# Substitutions in a minibinder for an NADH:FAD oxidoreductase

The starting design was a helical minibinder of 91 residues, modelled against an NADH:FAD oxidoreductase from Hyphomicrobiales.

Target sequence: MSTLQASLSTSREFKAVGQEFPTVDRGAFVGAMSGAVTGVNVITTDGPAGTFGVTVSAMASVSADPPMLLVCVNRRSPACAAIKENGVFCVNLLAVHQGDISDVFAGHPREGEAFDFRCAEWQPTVTGSARLPDAASTFDCVVDSGHDVGTHTIFVGRVVDVTATESAPLAHCRRAYCHPSTLPLNS

Starting binder: GDVDDLKQMLQREIDSPDTTPDYAALLREFLAALRQTDDLDEIEEIFRAVFRAAQGLSPEDRRKLYKGVGIWGAEADDDPFTESHRERDRQ

In silico complex, binder last:
Amino acid sequence: MSTLQASLSTSREFKAVGQEFPTVDRGAFVGAMSGAVTGVNVITTDGPAGTFGVTVSAMASVSADPPMLLVCVNRRSPACAAIKENGVFCVNLLAVHQGDISDVFAGHPREGEAFDFRCAEWQPTVTGSARLPDAASTFDCVVDSGHDVGTHTIFVGRVVDVTATESAPLAHCRRAYCHPSTLPLNS
Amino acid sequence: GDVDDLKQMLQREIDSPDTTPDYAALLREFLAALRQTDDLDEIEEIFRAVFRAAQGLSPEDRRKLYKGVGIWGAEADDDPFTESHRERDRQ
């Protein structure tokens, strides 16, 4: 490795200052976060570990070129270990009418069994991860990297296929499912 | 602790007369491994090994396993989305 290449590697490091500032109270943090509007995603995976799914709110676009996103999955979820083993996942950004599916993969179904894929009709993807064809959008991913941070793993995924429908997305805010509504131009 | 709830769930399944021999054998290995650690990195490795082995189980036994571990994981999740579901279900 040349001197320039070595220098470029180290120039990407960020200063860590965390030990000089106390952390906020956990309850205050969770309360403040409940005001954020999020989509509702069922993250699926399939492979040597088997087929798993889990509902998460934490999904964000990372890059358009190459196309990448992230999801945050609780490390105690069996889906987290499964994604690490399978190396693939699909993000199913749910449509407004799919709250029952969200509840199944959040572990709190209104009817039937928690984490049971028989709650819906799925299609295979290029990666093999299960896809909801009626979701607002789906993103089929290969894991690029995983980063254990506190209680969660951040999975960065390289997107290899997408679908989108005309369905309004399901959202969550202030402890309730909701849907977006366009603000009036003159309100 | 929190892992203690998972261990108790596994013990109940092992003791159930409805649990198949192959499923019980896997659950005993899972439980024995969990008794050796509280470290999340080690628990994840145990999950990966168990889930690979679970491919040899019937679909019904796999669903029971995945449901149980999934529920345990959801109870520990401190995301505001998941916490609101726990409050709803406790009412």

Binder helix 3 formed salt bridges with target R75, K84 and E85, while helix 4 lay against target F52, R76 and P78. An acidic loop led into helix 5, which met target V40, H108, H172 and Y177.

All structures and binding outcomes here were computed, and none was checked by experiment. Each step altered the best design so far, called the parent sequence, and was compared with it. Substitutions always refer to the binder.

## Step 1: D77H/D79Q

In the binder's loop, D77 hydrogen-bonded to target N74, and D79 grazed target S57. On this prediction, the pair would make binding much weaker.

H77 kept the bond, but Q79 found no steady partner. Binder D78 also lost its salt bridge to target R26, and binder H85 its hydrogen bonds to target D103 and Y177. One or both aspartates may have helped position the loop and the following helix. Both were retained.

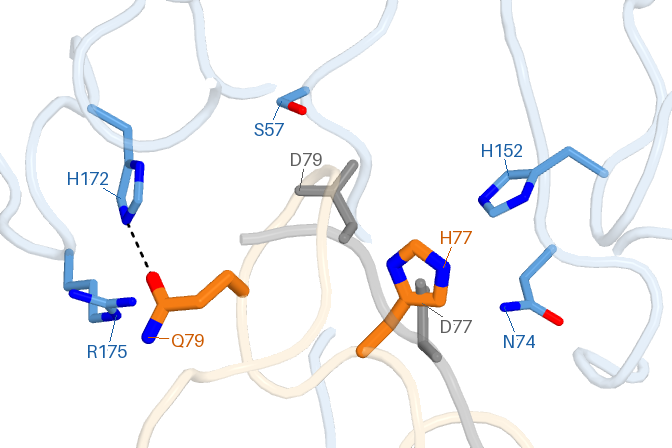
D77H/D79Q, with old side chains in gray, new ones in orange, and target residues including S57 and N74 in blue. Only one of the repeated predictions is pictured each time, with dashes for its possible hydrogen bonds; only those that persist from model to model count as bonds in the text.

## Step 2: R48Y/F81S

Binder R48, in helix 3, formed a salt bridge with target E85, while F81, in helix 5, nestled against target V40, T55, H172 and Y177. The variant was predicted to bind far less strongly.

The binder shifted. Y48 reached target F52, P78 and the A49 backbone, but S81 made no lasting contact. Vacating a largely hydrophobic site was a plausible cause, although the lost salt bridge could also have mattered. The pair was discarded.

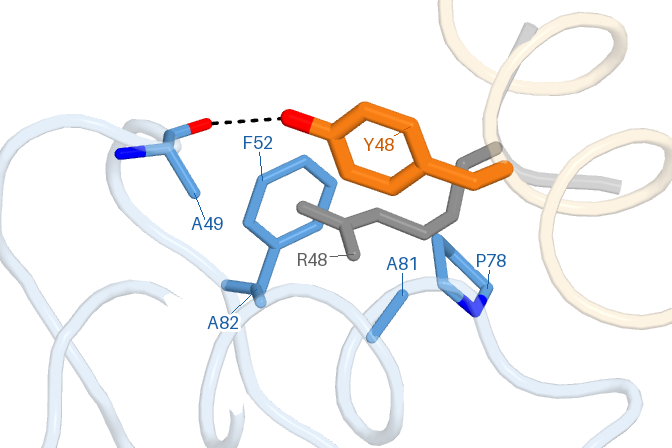
R48Y near target A49, F52 and P78, with the old binder laid onto the new pose.

## Step 3: G73A

Binder G73, in helix 4, only brushed target R76 and S77. Grafting G73A onto the parent sequence improved its predicted grip.

A73 rested against target R76, and binder Q55 and Y66 gained hydrogen bonds to the target backbone at P48 and G53, respectively, though helix 3 lost some packing. Alanine favors a helix more than glycine does, so it probably steadied this segment while filling a small gap. G73A was carried forward.

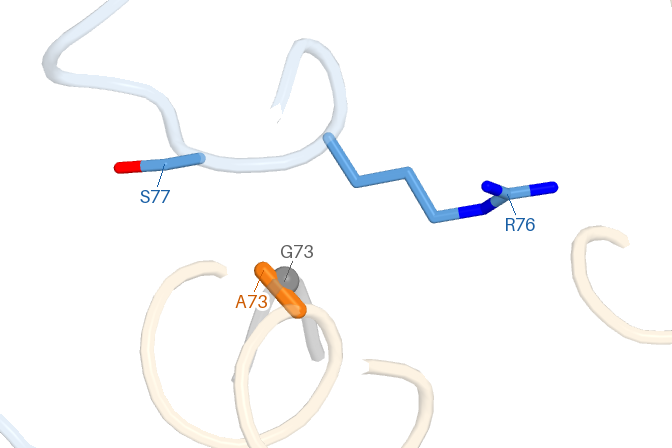
G73A beside target R76 and S77.

## Step 4: Q55N

Binder Q55, in helix 3, hydrogen-bonded to the backbone of target P48. The variant was classed as preserving predicted affinity.

Asparagine, shorter by a methylene group, only skimmed target P48, A49 and G50, suggesting that the lost bond had contributed little. The parent sequence stayed unchanged.

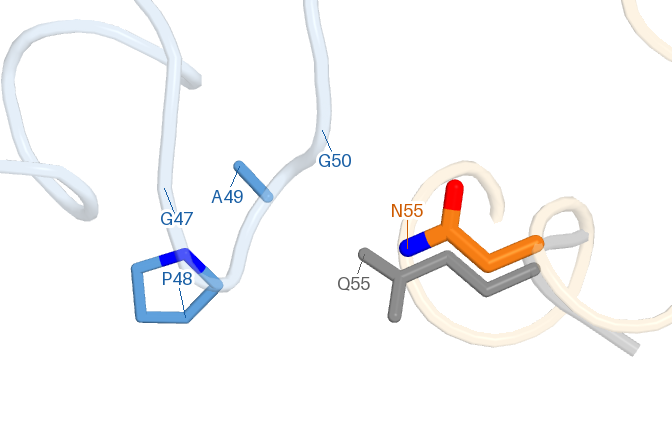
Q55N beside the target loop from G47 to G50.

## Step 5: D2Q/A73T

Binder D2, in helix 1, formed a salt bridge with target R76, which A73 also touched. With these substitutions, the binder was expected to bind far less readily.

Q2 had no stable contact. T73 met target N74, R76 and S77 and bonded to the R76 backbone, yet the backbone bonds gained in step 3 disappeared. Threonine, branched at its beta carbon, may have crowded the site or strained the helix, but its effect could not be separated from the lost charge. Neither change was kept.

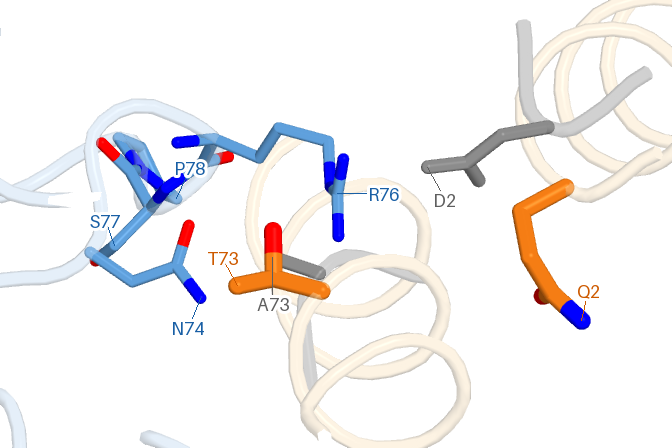
D2Q/A73T with target N74, R76, S77 and P78.

## Step 6: F51Y

Binder F51, in helix 3, lay against target F52 and P78. On this prediction, F51Y would make binding weaker.

Y51 kept those neighbors and added target A49, while binder Q55 moved its backbone bond from target P48 to A49. The added hydroxyl made no hydrogen bond to the target, so placing it in a nonpolar patch may have been costly. Phenylalanine stayed.

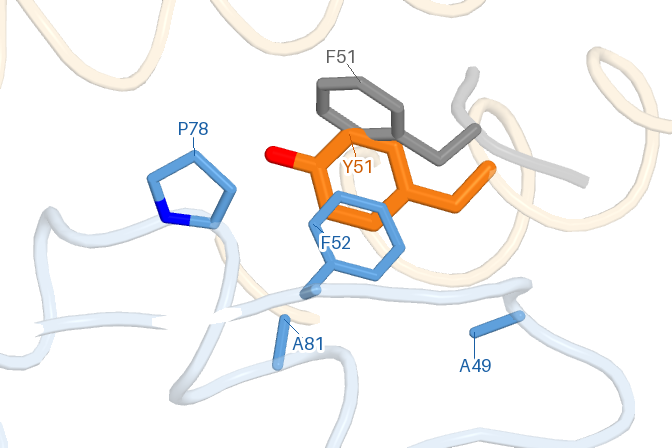
F51Y among target A49, F52, P78 and A81.

## Step 7: Q55M

Binder Q55 still offered its amide to the backbone of target P48. The methionine variant was predicted to bind about as strongly.

M55 leaned on target G50 instead. Helix 3 regained packing while binder Y66 lost contacts, changes that may have offset each other. The substitution was not adopted.

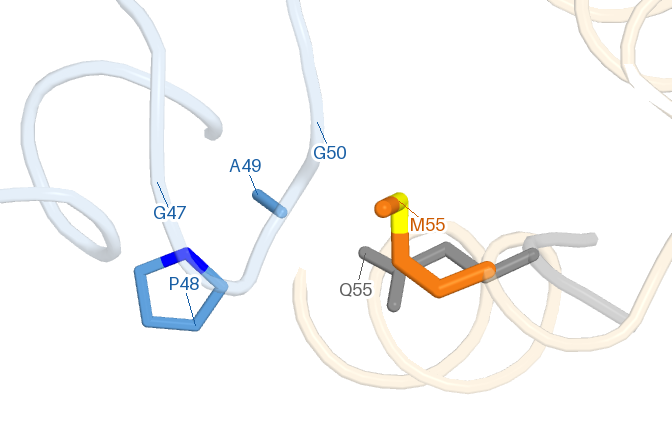
Q55M near target P48, A49 and G50.

## Step 8: F81I/H85L

In helix 5, binder F81 occupied the site lined by target V40, T55, H172 and Y177, and H85 hydrogen-bonded to target D103 and Y177. Grafting the pair onto the parent sequence tightened its modelled grip.

I81 kept the ring's partners and added target S57. L85 gave up the hydrogen bonds and fitted against target D103, H108 and Y177. Aliphatic side chains may have matched this surface better, with less cost for shedding water than histidine. Neither could be credited alone, and both were carried forward.

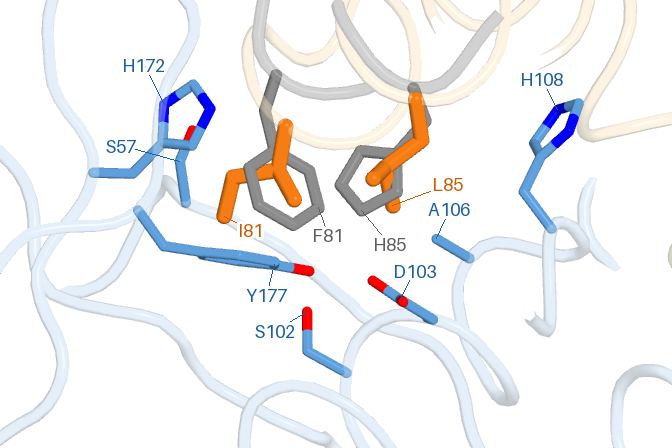
F81I/H85L with target S57, D103, H108, H172 and Y177.

## Step 9: L40R/D77E

Binder L40, in helix 3, touched target R75, and loop residue D77 touched target N74. The variant was rated as leaving predicted affinity about the same.

R40 bonded to the backbone of target G150 but brought a positive charge close to target R75. E77 hydrogen-bonded to target N74. Repulsion may have cancelled the benefit of the new bonds, and the pair was set aside.

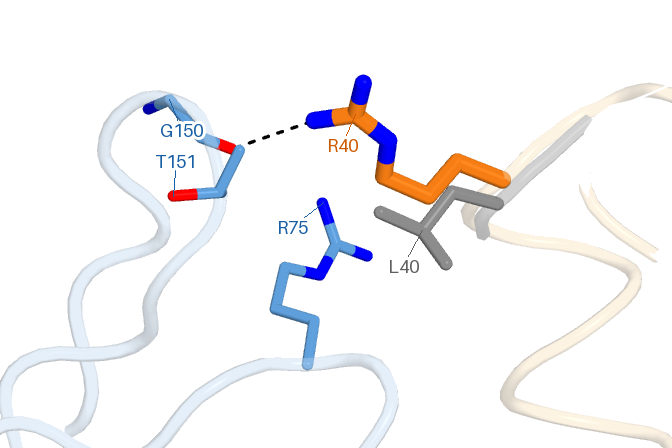
L40R near target R75, G150 and T151.

## Step 10: Q55S/E75I

Binder Q55 now bonded to the backbone of target A49, while E75, in helix 4, scarcely reached target H108. So altered, the binder was expected to bind less readily.

Neither new side chain held a target contact, and binder D77 slipped from target N74. Serine may have been too short for a site that had accepted asparagine and methionine, though isoleucine could also have been responsible. Both were dropped.

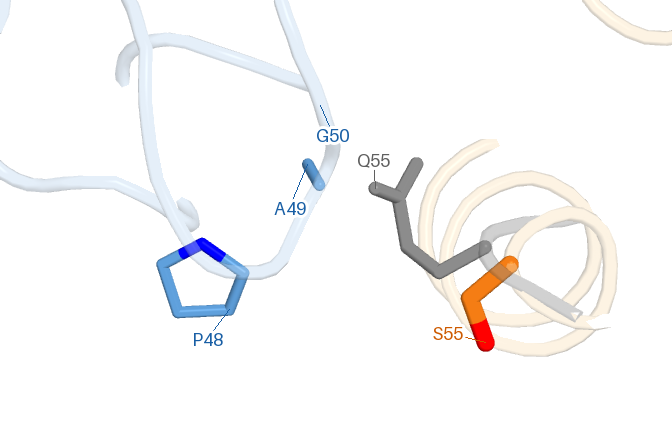
Q55S beside target P48, A49 and G50.

## Step 11: E75L

Binder E75, with its glancing contact to target H108, was next changed alone. On this prediction, E75L would make little difference to binding.

L75 did not engage the target. The glutamate's charge therefore seemed dispensable, which pointed to serine, or to isoleucine's particular shape, as the problem in step 10. The parent sequence was retained.

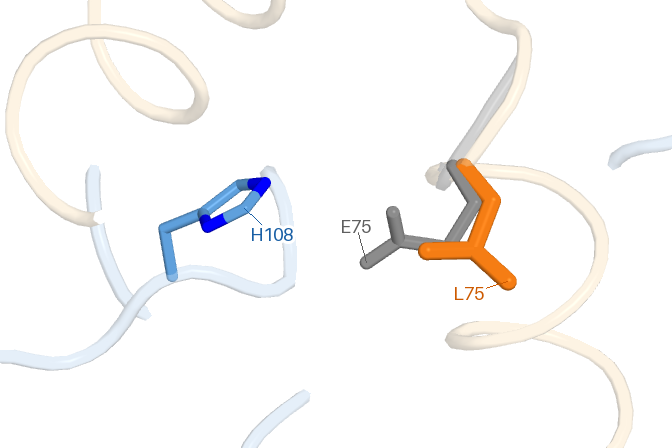
E75L near target H108.

## Step 12: Y66R

Binder Y66, in helix 4, rested on target F52. The arginine variant was predicted to bind more strongly.

R66 lay along target F52 and F117 and hydrogen-bonded to the backbones of target T51 and F115. Arginine can pack against aromatic rings while donating bonds to carbonyls, so the gain might have come from these contacts or from removing an ill-fitting tyrosine. Y66R was carried forward.

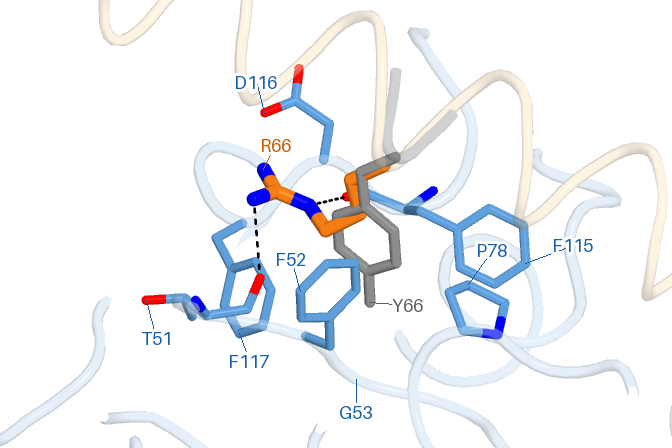
Y66R among target T51, F52, F115 and F117.

## Step 13: D41Q/E87Y

Binder D41, in helix 3, formed a salt bridge with target R75 but sat near the like-charged target D148. E87, in helix 5, grazed target R175. Grafting on the pair left the predicted grip essentially unchanged.

Q41 only brushed target R75, and Y87 had no steady partner. Neutralizing position 41 perhaps removed attraction and repulsion in similar measure. Neither substitution was kept.

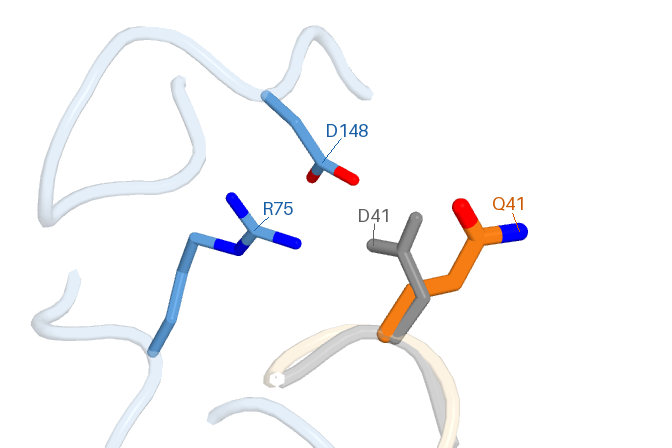
D41Q with target R75 and D148.

## Step 14: R66A

Binder R66 linked the backbones of target T51 and F115 and touched target F52 and F117. The alanine variant was classed as preserving predicted affinity.

A66 retained only the contact with target F52. This suggested that step 12 had owed more to removing tyrosine than to arginine's hydrogen bonds. With no improvement from alanine, R66 remained.

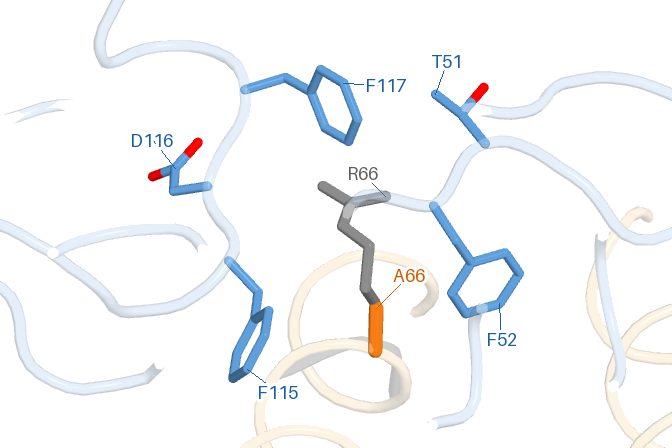
R66A near target T51, F52, F115 and F117.

## Step 15: I71E

Binder I71, in helix 4, sat against target A114. Carrying I71E, the binder was expected to bind much as before.

E71 kept the same contact, so a hydrophobic side chain appeared unnecessary there. The parent sequence was unchanged.

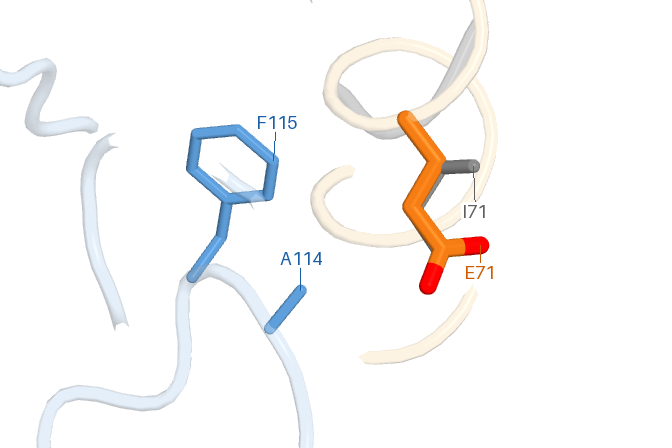
I71E beside target A114 and F115.

## Step 16: R63K

Binder R63, in helix 4, pressed against target R118 despite their shared positive charge. On this prediction, R63K would leave binding about the same.

K63 lost that packing but remained close to target R118, so any repulsion probably persisted. Arginine was retained.

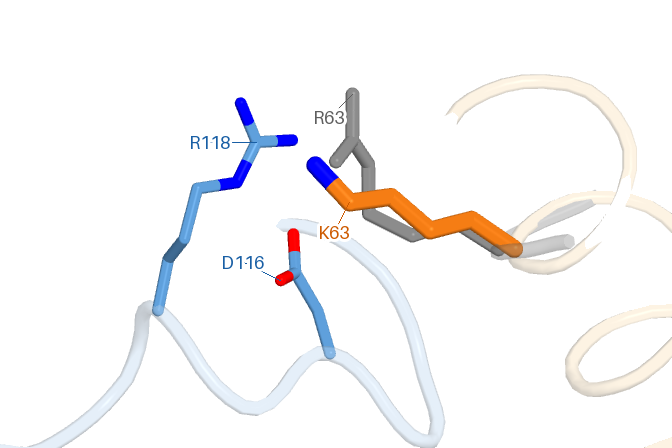
R63K near target D116 and R118.

## Step 17: A76E

Binder A76, in helix 4, made only marginal contact with target N74 and R76. The variant was predicted to bind about as strongly.

E76 merely grazed target R76 and formed no salt bridge with it. Having an opposite charge nearby was apparently not enough, and the substitution was left out.

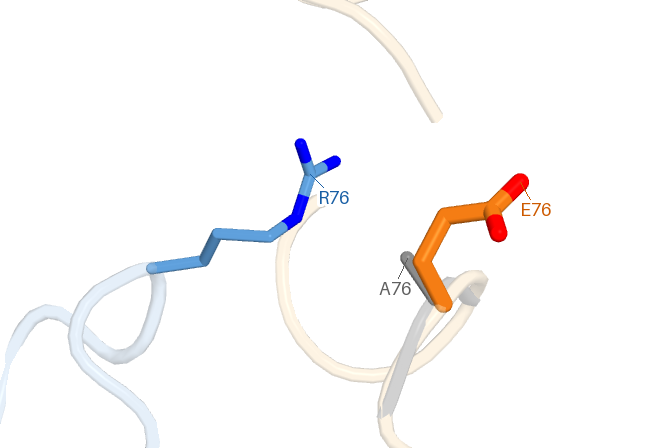
A76E beside target R76.

## Step 18: D41Q/R63K

Binder D41 paired with target R75 near target D148, and binder R63 lay against target R118. Grafting both substitutions onto the parent sequence left its modelled grip much the same.

Q41 again lost its salt bridge, while K63 this time formed bridges with target E113 and D116. Given the similar outcomes of steps 13 and 16, these charge pairs seemed to matter little overall. Neither change was adopted.

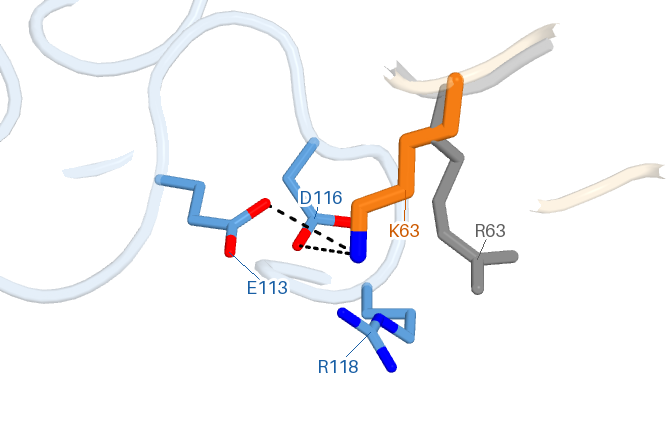
R63K with target E113, D116 and R118.

## The resulting design and what the target favors

The best design was G73A/Y66R/F81I/H85L, predicted to bind far better than the start and modelled with a confident interface.

Final binder: GDVDDLKQMLQREIDSPDTTPDYAALLREFLAALRQTDDLDEIEEIFRAVFRAAQGLSPEDRRKLRKGVGIWAAEADDDPITESLRERDRQ

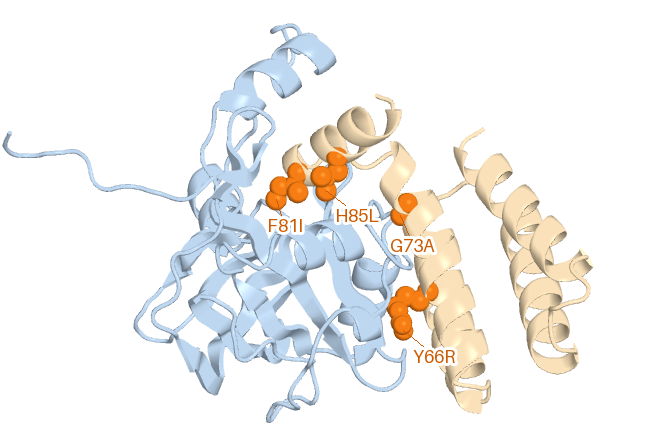
The whole final complex, with the target in pale blue, the binder in pale orange, and side chains that differ from the start as orange spheres.

The predictions favored nonpolar packing in two regions. Binder I81 and L85, tested together, covered the target surface around V40, T55, H108, H172 and Y177. Binder F51 met target F52 and P78, where phenylalanine did better than tyrosine. In helix 4, position 73 favored a small alanine against target R76, and position 66 did better with arginine than tyrosine, with alanine about as good as arginine.

Salt bridges accompanied this packing, joining binder E44 to target R75 and K84, R48 and R52 to target E85, D78 to target R26, and R88 to target D103, though none was tested alone. Binder D79 hydrogen-bonded to target S57. Binder positions 40, 41, 55, 63, 71, 75, 76, 77 and 87 each tolerated some change without gain.

Besides tyrosine at 51, the predictions argued against Q55S/E75I, and strongly against D77H/D79Q, R48Y/F81S and D2Q/A73T. Although those pairs left individual blame uncertain, they favored keeping the binder's loop acidic, position 81 hydrophobic and position 73 no larger than alanine.